# A nanobody at the surface of a mycobacterial porin

Target, a porin from Mycobacterium: MKMIGRAAIWAAAVTVGLAATSGVRASAEDYLYVHTESARTRCSIGTHDVLCVSQTLELPVGFGNNAAEVDDTGKLQYLGVGMVGDPDRDIVLHYGQTYHLQGWTVLPTDHGTRFTNDRTGHGMFVSVHGIYSF

Starting nanobody: QVQLQESGGGLVQAGGSLRLSCAGSGRSISTIAMAWFRQAPGKEREFVSSISSLTGRTVYRDSVKGRFTIARDNAANAVYLQMNSLKPEDTAVYYCAAADQDRKFTYWGQGTQVTVSS

The predicted pose of the binder on its target:
Amino acid sequence: MKMIGRAAIWAAAVTVGLAATSGVRASAEDYLYVHTESARTRCSIGTHDVLCVSQTLELPVGFGNNAAEVDDTGKLQYLGVGMVGDPDRDIVLHYGQTYHLQGWTVLPTDHGTRFTNDRTGHGMFVSVHGIYSF
Amino acid sequence: QVQLQESGGGLVQAGGSLRLSCAGSGRSISTIAMAWFRQAPGKEREFVSSISSLTGRTVYRDSVKGRFTIARDNAANAVYLQMNSLKPEDTAVYYCAAADQDRKFTYWGQGTQVTVSS
Repeated sequence: MKMIGRAAIWAAAVTVGLAATSGVRASAEDYLYVHTESARTRCSIGTHDVLCVSQTLELPVGFGNNAAEVDDTGKLQYLGVGMVGDPDRDIVLHYGQTYHLQGWTVLPTDHGTRFTNDRTGHGMFVSVHGIYSF
Repeated sequence: QVQLQESGGGLVQAGGSLRLSCAGSGRSISTIAMAWFRQAPGKEREFVSSISSLTGRTVYRDSVKGRFTIARDNAANAVYLQMNSLKPEDTAVYYCAAADQDRKFTYWGQGTQVTVSS
């Protein structure tokens, strides 16, 4: 199948090409949006970072929110955001269930949510009482 | 310990463009998350855009997404806001800000006025 063999090789190359675009140090990757059962923590999960807004990061009305971002090496930074996610489309994180999202293990509990990068073991813990990286 | 100075504001007609600059001095801003805020008369200061120093992730207020672009130039110790398709509701004083480890924007510039006329 001469034409189909060409197409099959291209399909494999297209798959490799899509993986190659993720190899750039880019925020061009798809983000998954999640929130905890209480919706007090909302997060955007990428392959190289997790960004969360929590009750402890809220700024005065009109000022926007501060968010915590952790990269896959465990470095933590705060940056300003407007809104994270869409309540009608987010994945809801149910307490006590373990999720595997974008190469992160996510464990939500009523005490906070732990994000652990599956390759590095680094991550962060996010709660209404505090945020730290490990 | 870092000083921020905005520039590039002015008067522009609706549909026009401006580029704001934020120059840092006193220390490098290369490891600090940077943001733009704005405040119109009689309104509260509001978030416009931010850029991470960890990953380069950018975040935009919904009303400016697709029209404004934040960029960081570590060699110039500066952050920019390219503002396209400007609307009268974008009229405000624009502030550059840097977040510190205490989850607060501790460092602020003095602001630059942007006025968009129809």

Residues were numbered sequentially along each chain, without an antibody numbering scheme. The structures and binding effects described here, however plausible, were computed and never measured.

The site comprised several strands and adjoining loops. The binder's CDR2 met the target's acidic Asp49 and Glu69 and polar Gln77. CDR1 also reached Gln77, CDR3 lay against target Tyr78, and framework side chains covered target Phe63 and Gly80 to Gly82. Every mutation was made in the binder, and each mutant was compared with the baseline, the best design up to that point.

## The CDR loops against the target's strands

The first mutant combined Ser52Glu, Ser53Thr and Leu54Thr. Both serines had hydrogen-bonded to target Gln77, and Ser52 also to target Glu69, while Leu54 had rested on target Glu69 and Lys75 to Gln77. The prediction was a much worse binder. No reliable pose emerged, plausibly because a carboxylate now faced the like charge of Glu69, although the other mutations may have contributed.

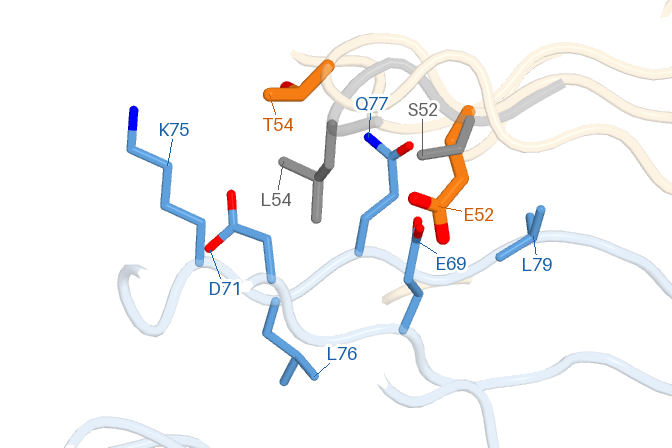
Leu54Thr and Ser52Glu laid onto the baseline pose, with old side chains gray, new ones orange, and target residues, including Glu69, Lys75 and Gln77, blue. The close-ups each come from a single predicted structure, whose polar contacts are dashed; the text counts only contacts that most of the models share.

Ala33His, Ser50Met and Gln101Met came next. Ala33 had touched target Gln77 and Leu79, Ser50 had touched Leu79 and hydrogen-bonded to the target's Gly80 backbone, and Gln101 had grazed target Tyr78. Taken together, the mutations appeared to disfavor predicted binding strongly. The model could not place this mutant with confidence; larger side chains at 33 and 50 may have crowded the strand beneath them.

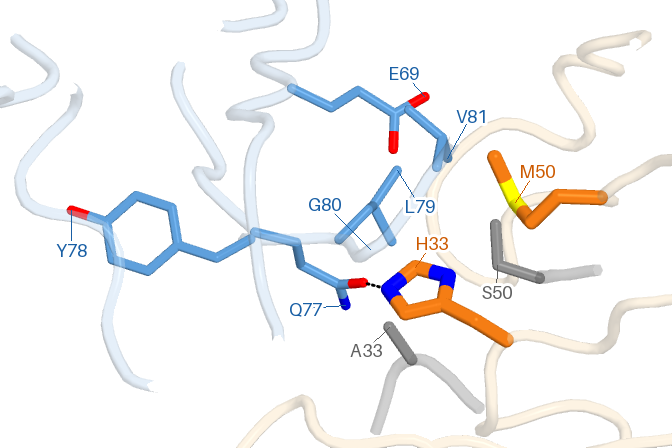
Ala33His and Ser50Met beside target Glu69 and the stretch from Gln77 to Val81.

The binder was then changed by Ile32Val, Arg57Lys and Arg103Leu. Ile32 had only brushed target Gln77. Arg57 had formed a salt bridge with target Asp49, hydrogen-bonded to Ser44 and lain against Tyr31 and Leu51. Binder Arg103 had touched target Leu57 and Tyr78, its backbone bonding to target Asn66. What followed for computed binding was severe impairment, with no dependable pose. Lysine kept the charge at 57, but perhaps could not reach several partners as the flat guanidinium group had.

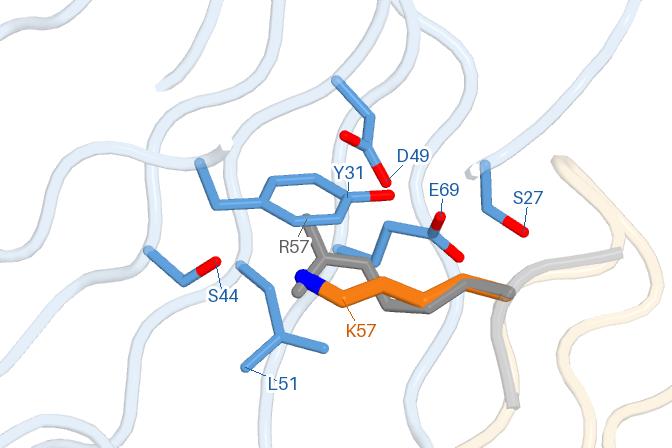
Arg57Lys laid onto the baseline pose near target Tyr31, Ser44, Asp49 and Leu51.

Another mutant carried Thr31Ser, Ser52Thr and Asp100Arg. Thr31 had bonded to target Gln77 through its backbone, Ser52 had linked target Glu69 and Gln77, and Asp100 had lacked a steady partner. In this variant, the binder's modelled hold on the target was far weaker. Its placement was unresolved. Threonine preserved the hydroxyl at 52, so its extra methyl group or the charge reversal at 100 were possible causes.

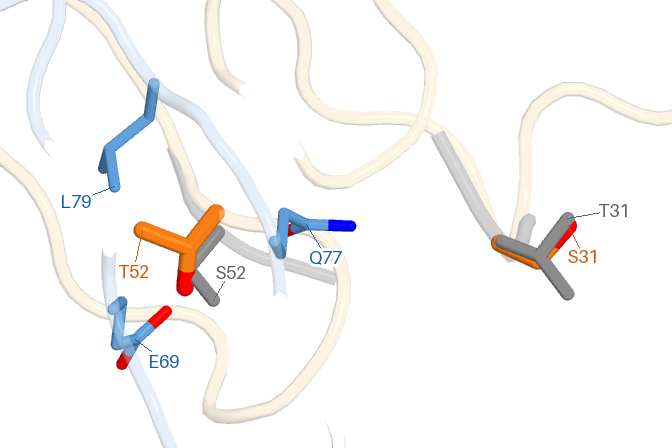
Ser52Thr and Thr31Ser superimposed on the baseline pose with target Glu69, Gln77 and Leu79.

Ser52Thr recurred with Gln101Asn and Arg103Glu, altering the serine facing target Glu69 and two CDR3 residues beside target Tyr78. The computed verdict was a greatly impaired binder, again without a trustworthy pose. The shared mutation cast suspicion on branching at 52, though it was never tested alone.

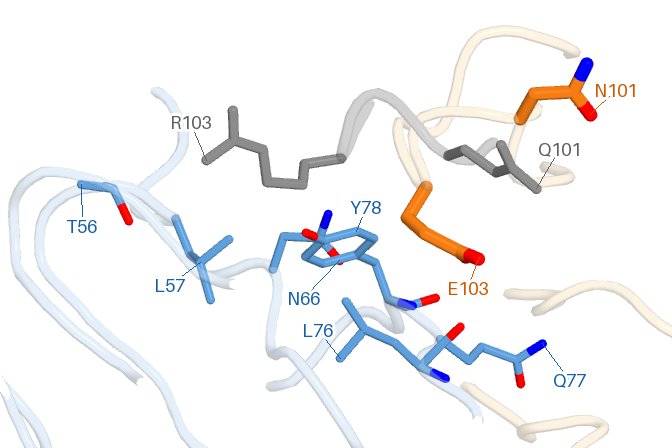
Arg103Glu and Gln101Asn laid onto the baseline pose near target Leu57, Asn66 and Tyr78.

## CDR1 and CDR3 on the flanks

Ala33Pro and Lys104Trp replaced an alanine lying on target Gln77 and Leu79 and a lysine that scarcely reached target Asn66. What the pair produced was tighter predicted binding. Pro33 kept the contact with Gln77, while Trp104 settled on target Leu59 and Pro60. Covering that nonpolar patch with an indole was a likely benefit, and proline may have stiffened CDR1, but their shares could not be separated. Both mutations passed into the new baseline.

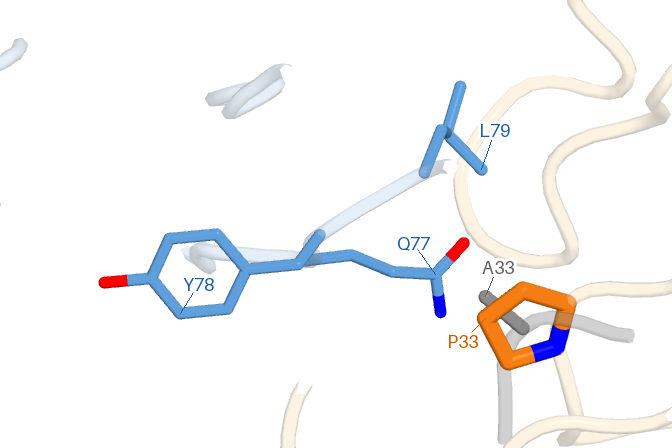
Ala33Pro beside target Gln77, Tyr78 and Leu79.

## Around the target's Asp49, Glu69 and Leu79

Ile51Val, Ser52Glu and Phe105Val were made on that background. There Ser52 had bonded to target Glu69 and Gln77 and leaned on Leu79. Binder Ile51 and Phe105 had only skimmed Leu79, the latter also target Phe63. This was predicted to be a much worse binder. No convincing pose was found, and repulsion between binder Glu52 and target Glu69 again offered an explanation.

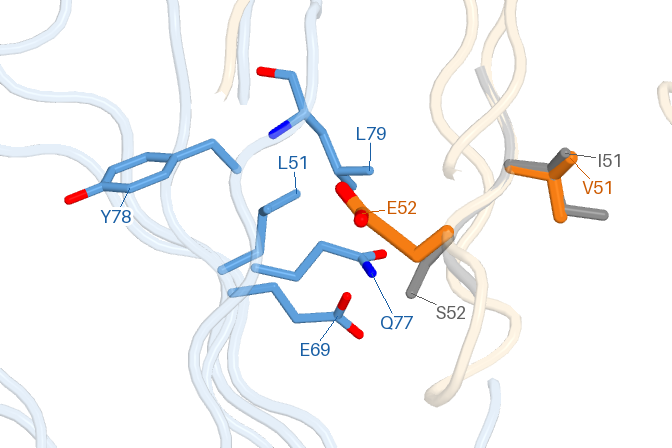
Ser52Glu and Ile51Val laid onto the baseline pose near target Leu51, Glu69, Gln77 and Leu79.

Arg57Val and Phe105Arg replaced the arginine bridging target Asp49 and Ser44 and the phenylalanine grazing target Phe63 and Leu79. Together they appeared to disfavor modelled binding heavily. The nanobody took a different pose, with Val57 on target Pro87 and Arg105 lacking any lasting contact. Short, uncharged valine could not supply the arginine's polar bonds, which had probably helped fix the orientation.

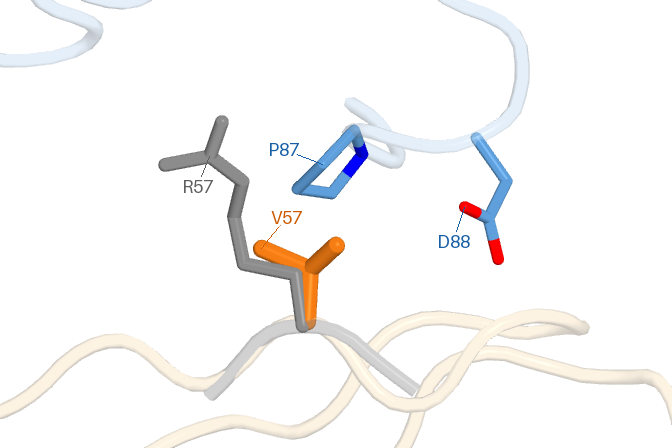
Arg57Val near target Pro87 and Asp88, with the baseline binder laid onto the mutant's pose.

The baseline was next changed by Ser52Asn, Arg57Phe and Arg103Tyr, at residues whose target partners had included Glu69, Asp49 and Tyr78, respectively. A large predicted loss of binding followed, and the new contacts could not be assigned. Phenylalanine offered a flat surface but neither charge nor hydrogen-bond donors, presumably a poor match for Asp49, and asparagine may have been too large at 52.

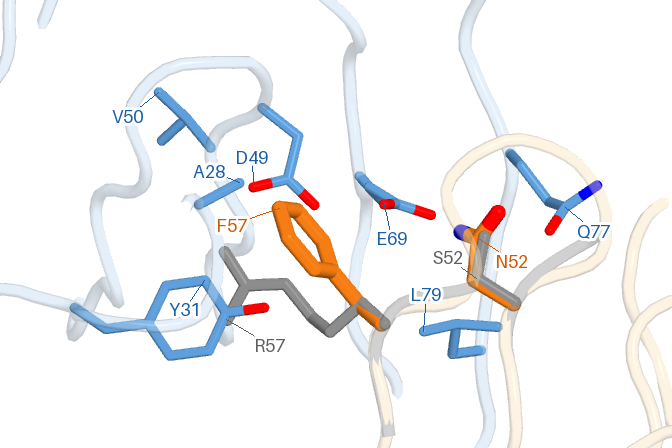
Arg57Phe and Ser52Asn superimposed on the baseline pose with target Tyr31, Asp49, Glu69 and Gln77.

Ser50Arg and Ser52Phe exchanged two serines, the first bonded to the target's Gly80 backbone and the second to its Glu69 and Gln77. In this mutant, the expected hold on the target was much weaker. The model settled on no clear arrangement. Such bulky side chains probably kept CDR2 from approaching the strands closely.

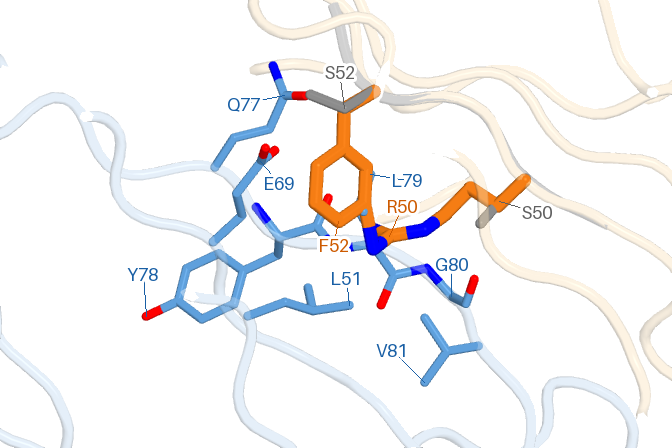
Ser52Phe and Ser50Arg laid onto the baseline pose against target Glu69, Gln77, Leu79 and Gly80.

Arg57Thr, Arg103His and Phe105Ile affected the salt bridge to target Asp49, the packing against its Tyr78, and faint contacts with its Phe63 and Leu79. The predicted verdict was a badly impaired binder of uncertain pose. Threonine was likely too short to span Asp49 and Ser44 on the target, and it carried no charge.

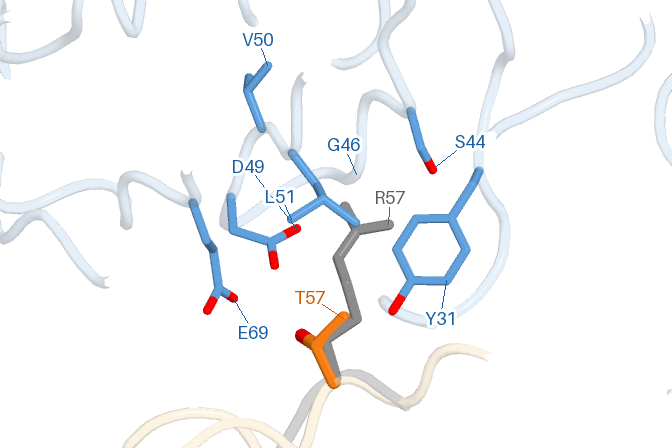
Arg57Thr laid onto the baseline pose among target Tyr31, Ser44, Asp49 and Leu51.

Pro33Asn, Leu54Thr and Arg103His were then combined. Pro33 had lain on target Gln77, Leu54 on target Glu69 and Lys75 to Gln77, and Arg103 on target Tyr78. What they produced was far weaker computed binding. No pose was secure enough to reveal a cause, but more polar residues at 33 and 54 may have sacrificed useful packing.

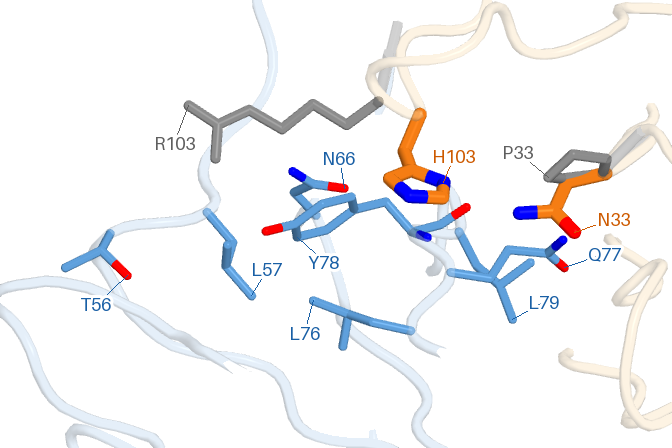
Arg103His and Pro33Asn superimposed on the baseline pose near target Leu57, Asn66, Gln77 and Tyr78.

Ser50Asp, Ser52Lys and Leu54Gly altered the hydroxyls bonded to target Gly80, Glu69 and Gln77, and the leucine covering target Lys75 to Gln77. A much poorer binder was predicted, with no reliable placement. Although lysine complemented Glu69 in charge, it may have been too long. Aspartate was possibly costly to bury, and glycine left no side chain to pack.

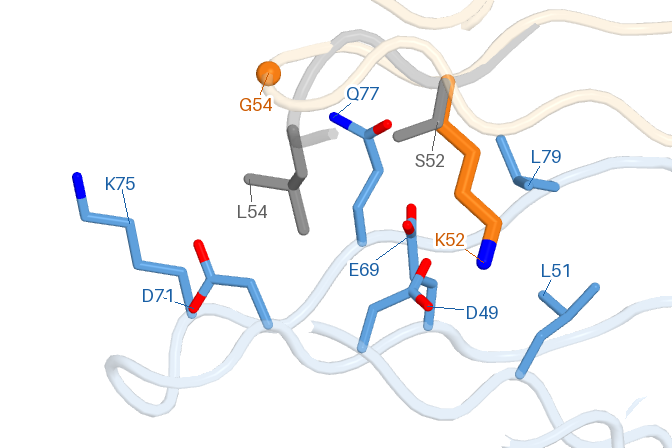
Leu54Gly and Ser52Lys laid onto the baseline pose near target Glu69, Asp71, Lys75 and Gln77.

## The target's Tyr78 and Gln77

Ala99Leu, Asp102Glu and Arg103Glu all fell in CDR3. Ala99 and Asp102 had made no persistent contact, whereas Arg103 had rested on target Tyr78. Taken as a group, the mutations appeared to favor predicted binding, and all three joined the baseline.

The pose shifted. Leu99 reached target Phe63, while neither glutamate engaged the target steadily. Binder Ser50 gained a hydrogen bond to the target's Leu79 backbone, and binder Arg57 and Val59 gained packing on target Glu69 and Leu79, respectively. Binder Phe47 lost target Gly82, and Ser52 lost its bond to target Gln77. Leucine against an aromatic ring was a plausible source of the gain, though it was not isolated, and the contacts did not explain any role for the glutamates. Arg103Glu, seen earlier beside Ser52Thr, was evidently tolerable here.

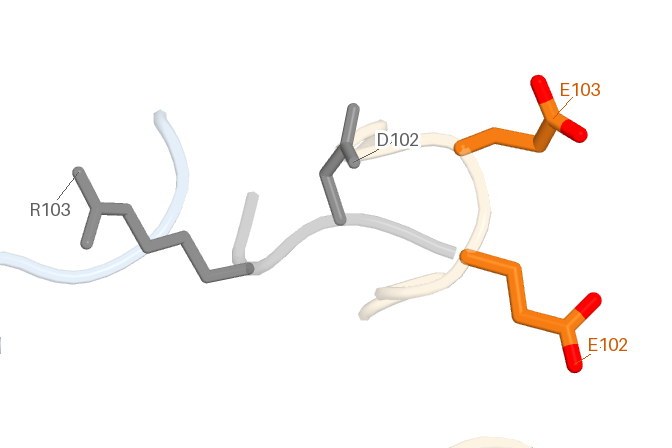
Arg103Glu and Asp102Glu, with the previous binder laid onto the mutant's pose and no target residue near enough to draw.

The binder was further changed by Pro33Glu and Ser52Gln. Pro33 had touched target Gln77, and Ser52 had bonded to target Glu69 while touching Leu79. What followed was a steep decline in predicted binding, without a well-defined pose. Both longer side chains may have lacked room against the strands.

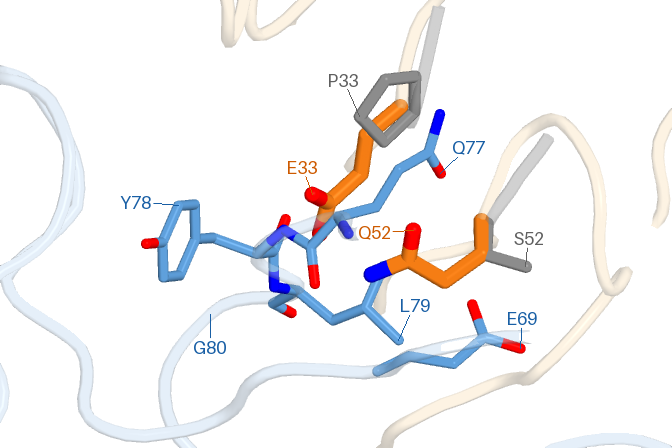
Ser52Gln and Pro33Glu laid onto the baseline pose near target Glu69, Gln77 and Leu79.

## The whole interface

The best design carried Ala33Pro, Ala99Leu, Asp102Glu, Arg103Glu and Lys104Trp. It was predicted to be far better than the starting nanobody, and its interface was modelled with confidence.

Final nanobody: QVQLQESGGGLVQAGGSLRLSCAGSGRSISTIPMAWFRQAPGKEREFVSSISSLTGRTVYRDSVKGRFTIARDNAANAVYLQMNSLKPEDTAVYYCAALDQEEWFTYWGQGTQVTVSS

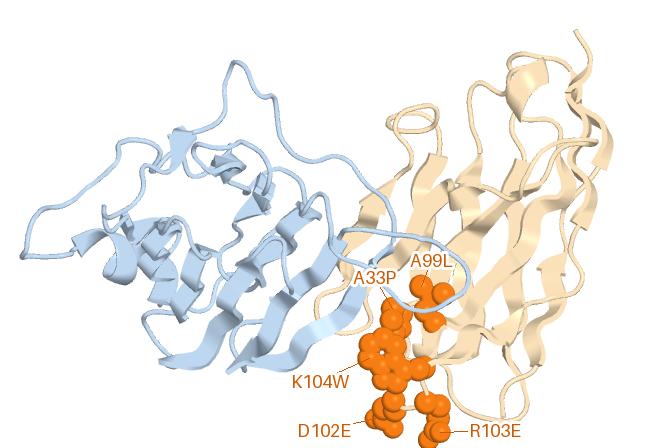
The final complex, with the target pale blue, the binder pale orange and side chains differing from the start as orange spheres.

The predictions favored a binder that kept its CDR2 chemistry: small hydroxyl side chains at 50, 52 and 53 for the target's backbone, Glu69 and Gln77; leucine at 54 across the strands; threonine at 55 between target Asp49 and Glu69; and arginine at 57 for target Asp49 and Ser44. Every mutant that altered 50, 52, 54 or 57 fared far worse, although always alongside other mutations.

Around that core, they favored nonpolar packing, with compact Pro33 on target Gln77, Leu99 joining framework Phe37 on target Phe63, and Trp104 on target Pro60. Binder position 103 did not need a positive charge. The changes to avoid, on these predictions, were added bulk or charge at 50 and 52, larger polar residues at 33, smaller residues at 54, and loss of the arginine at 57.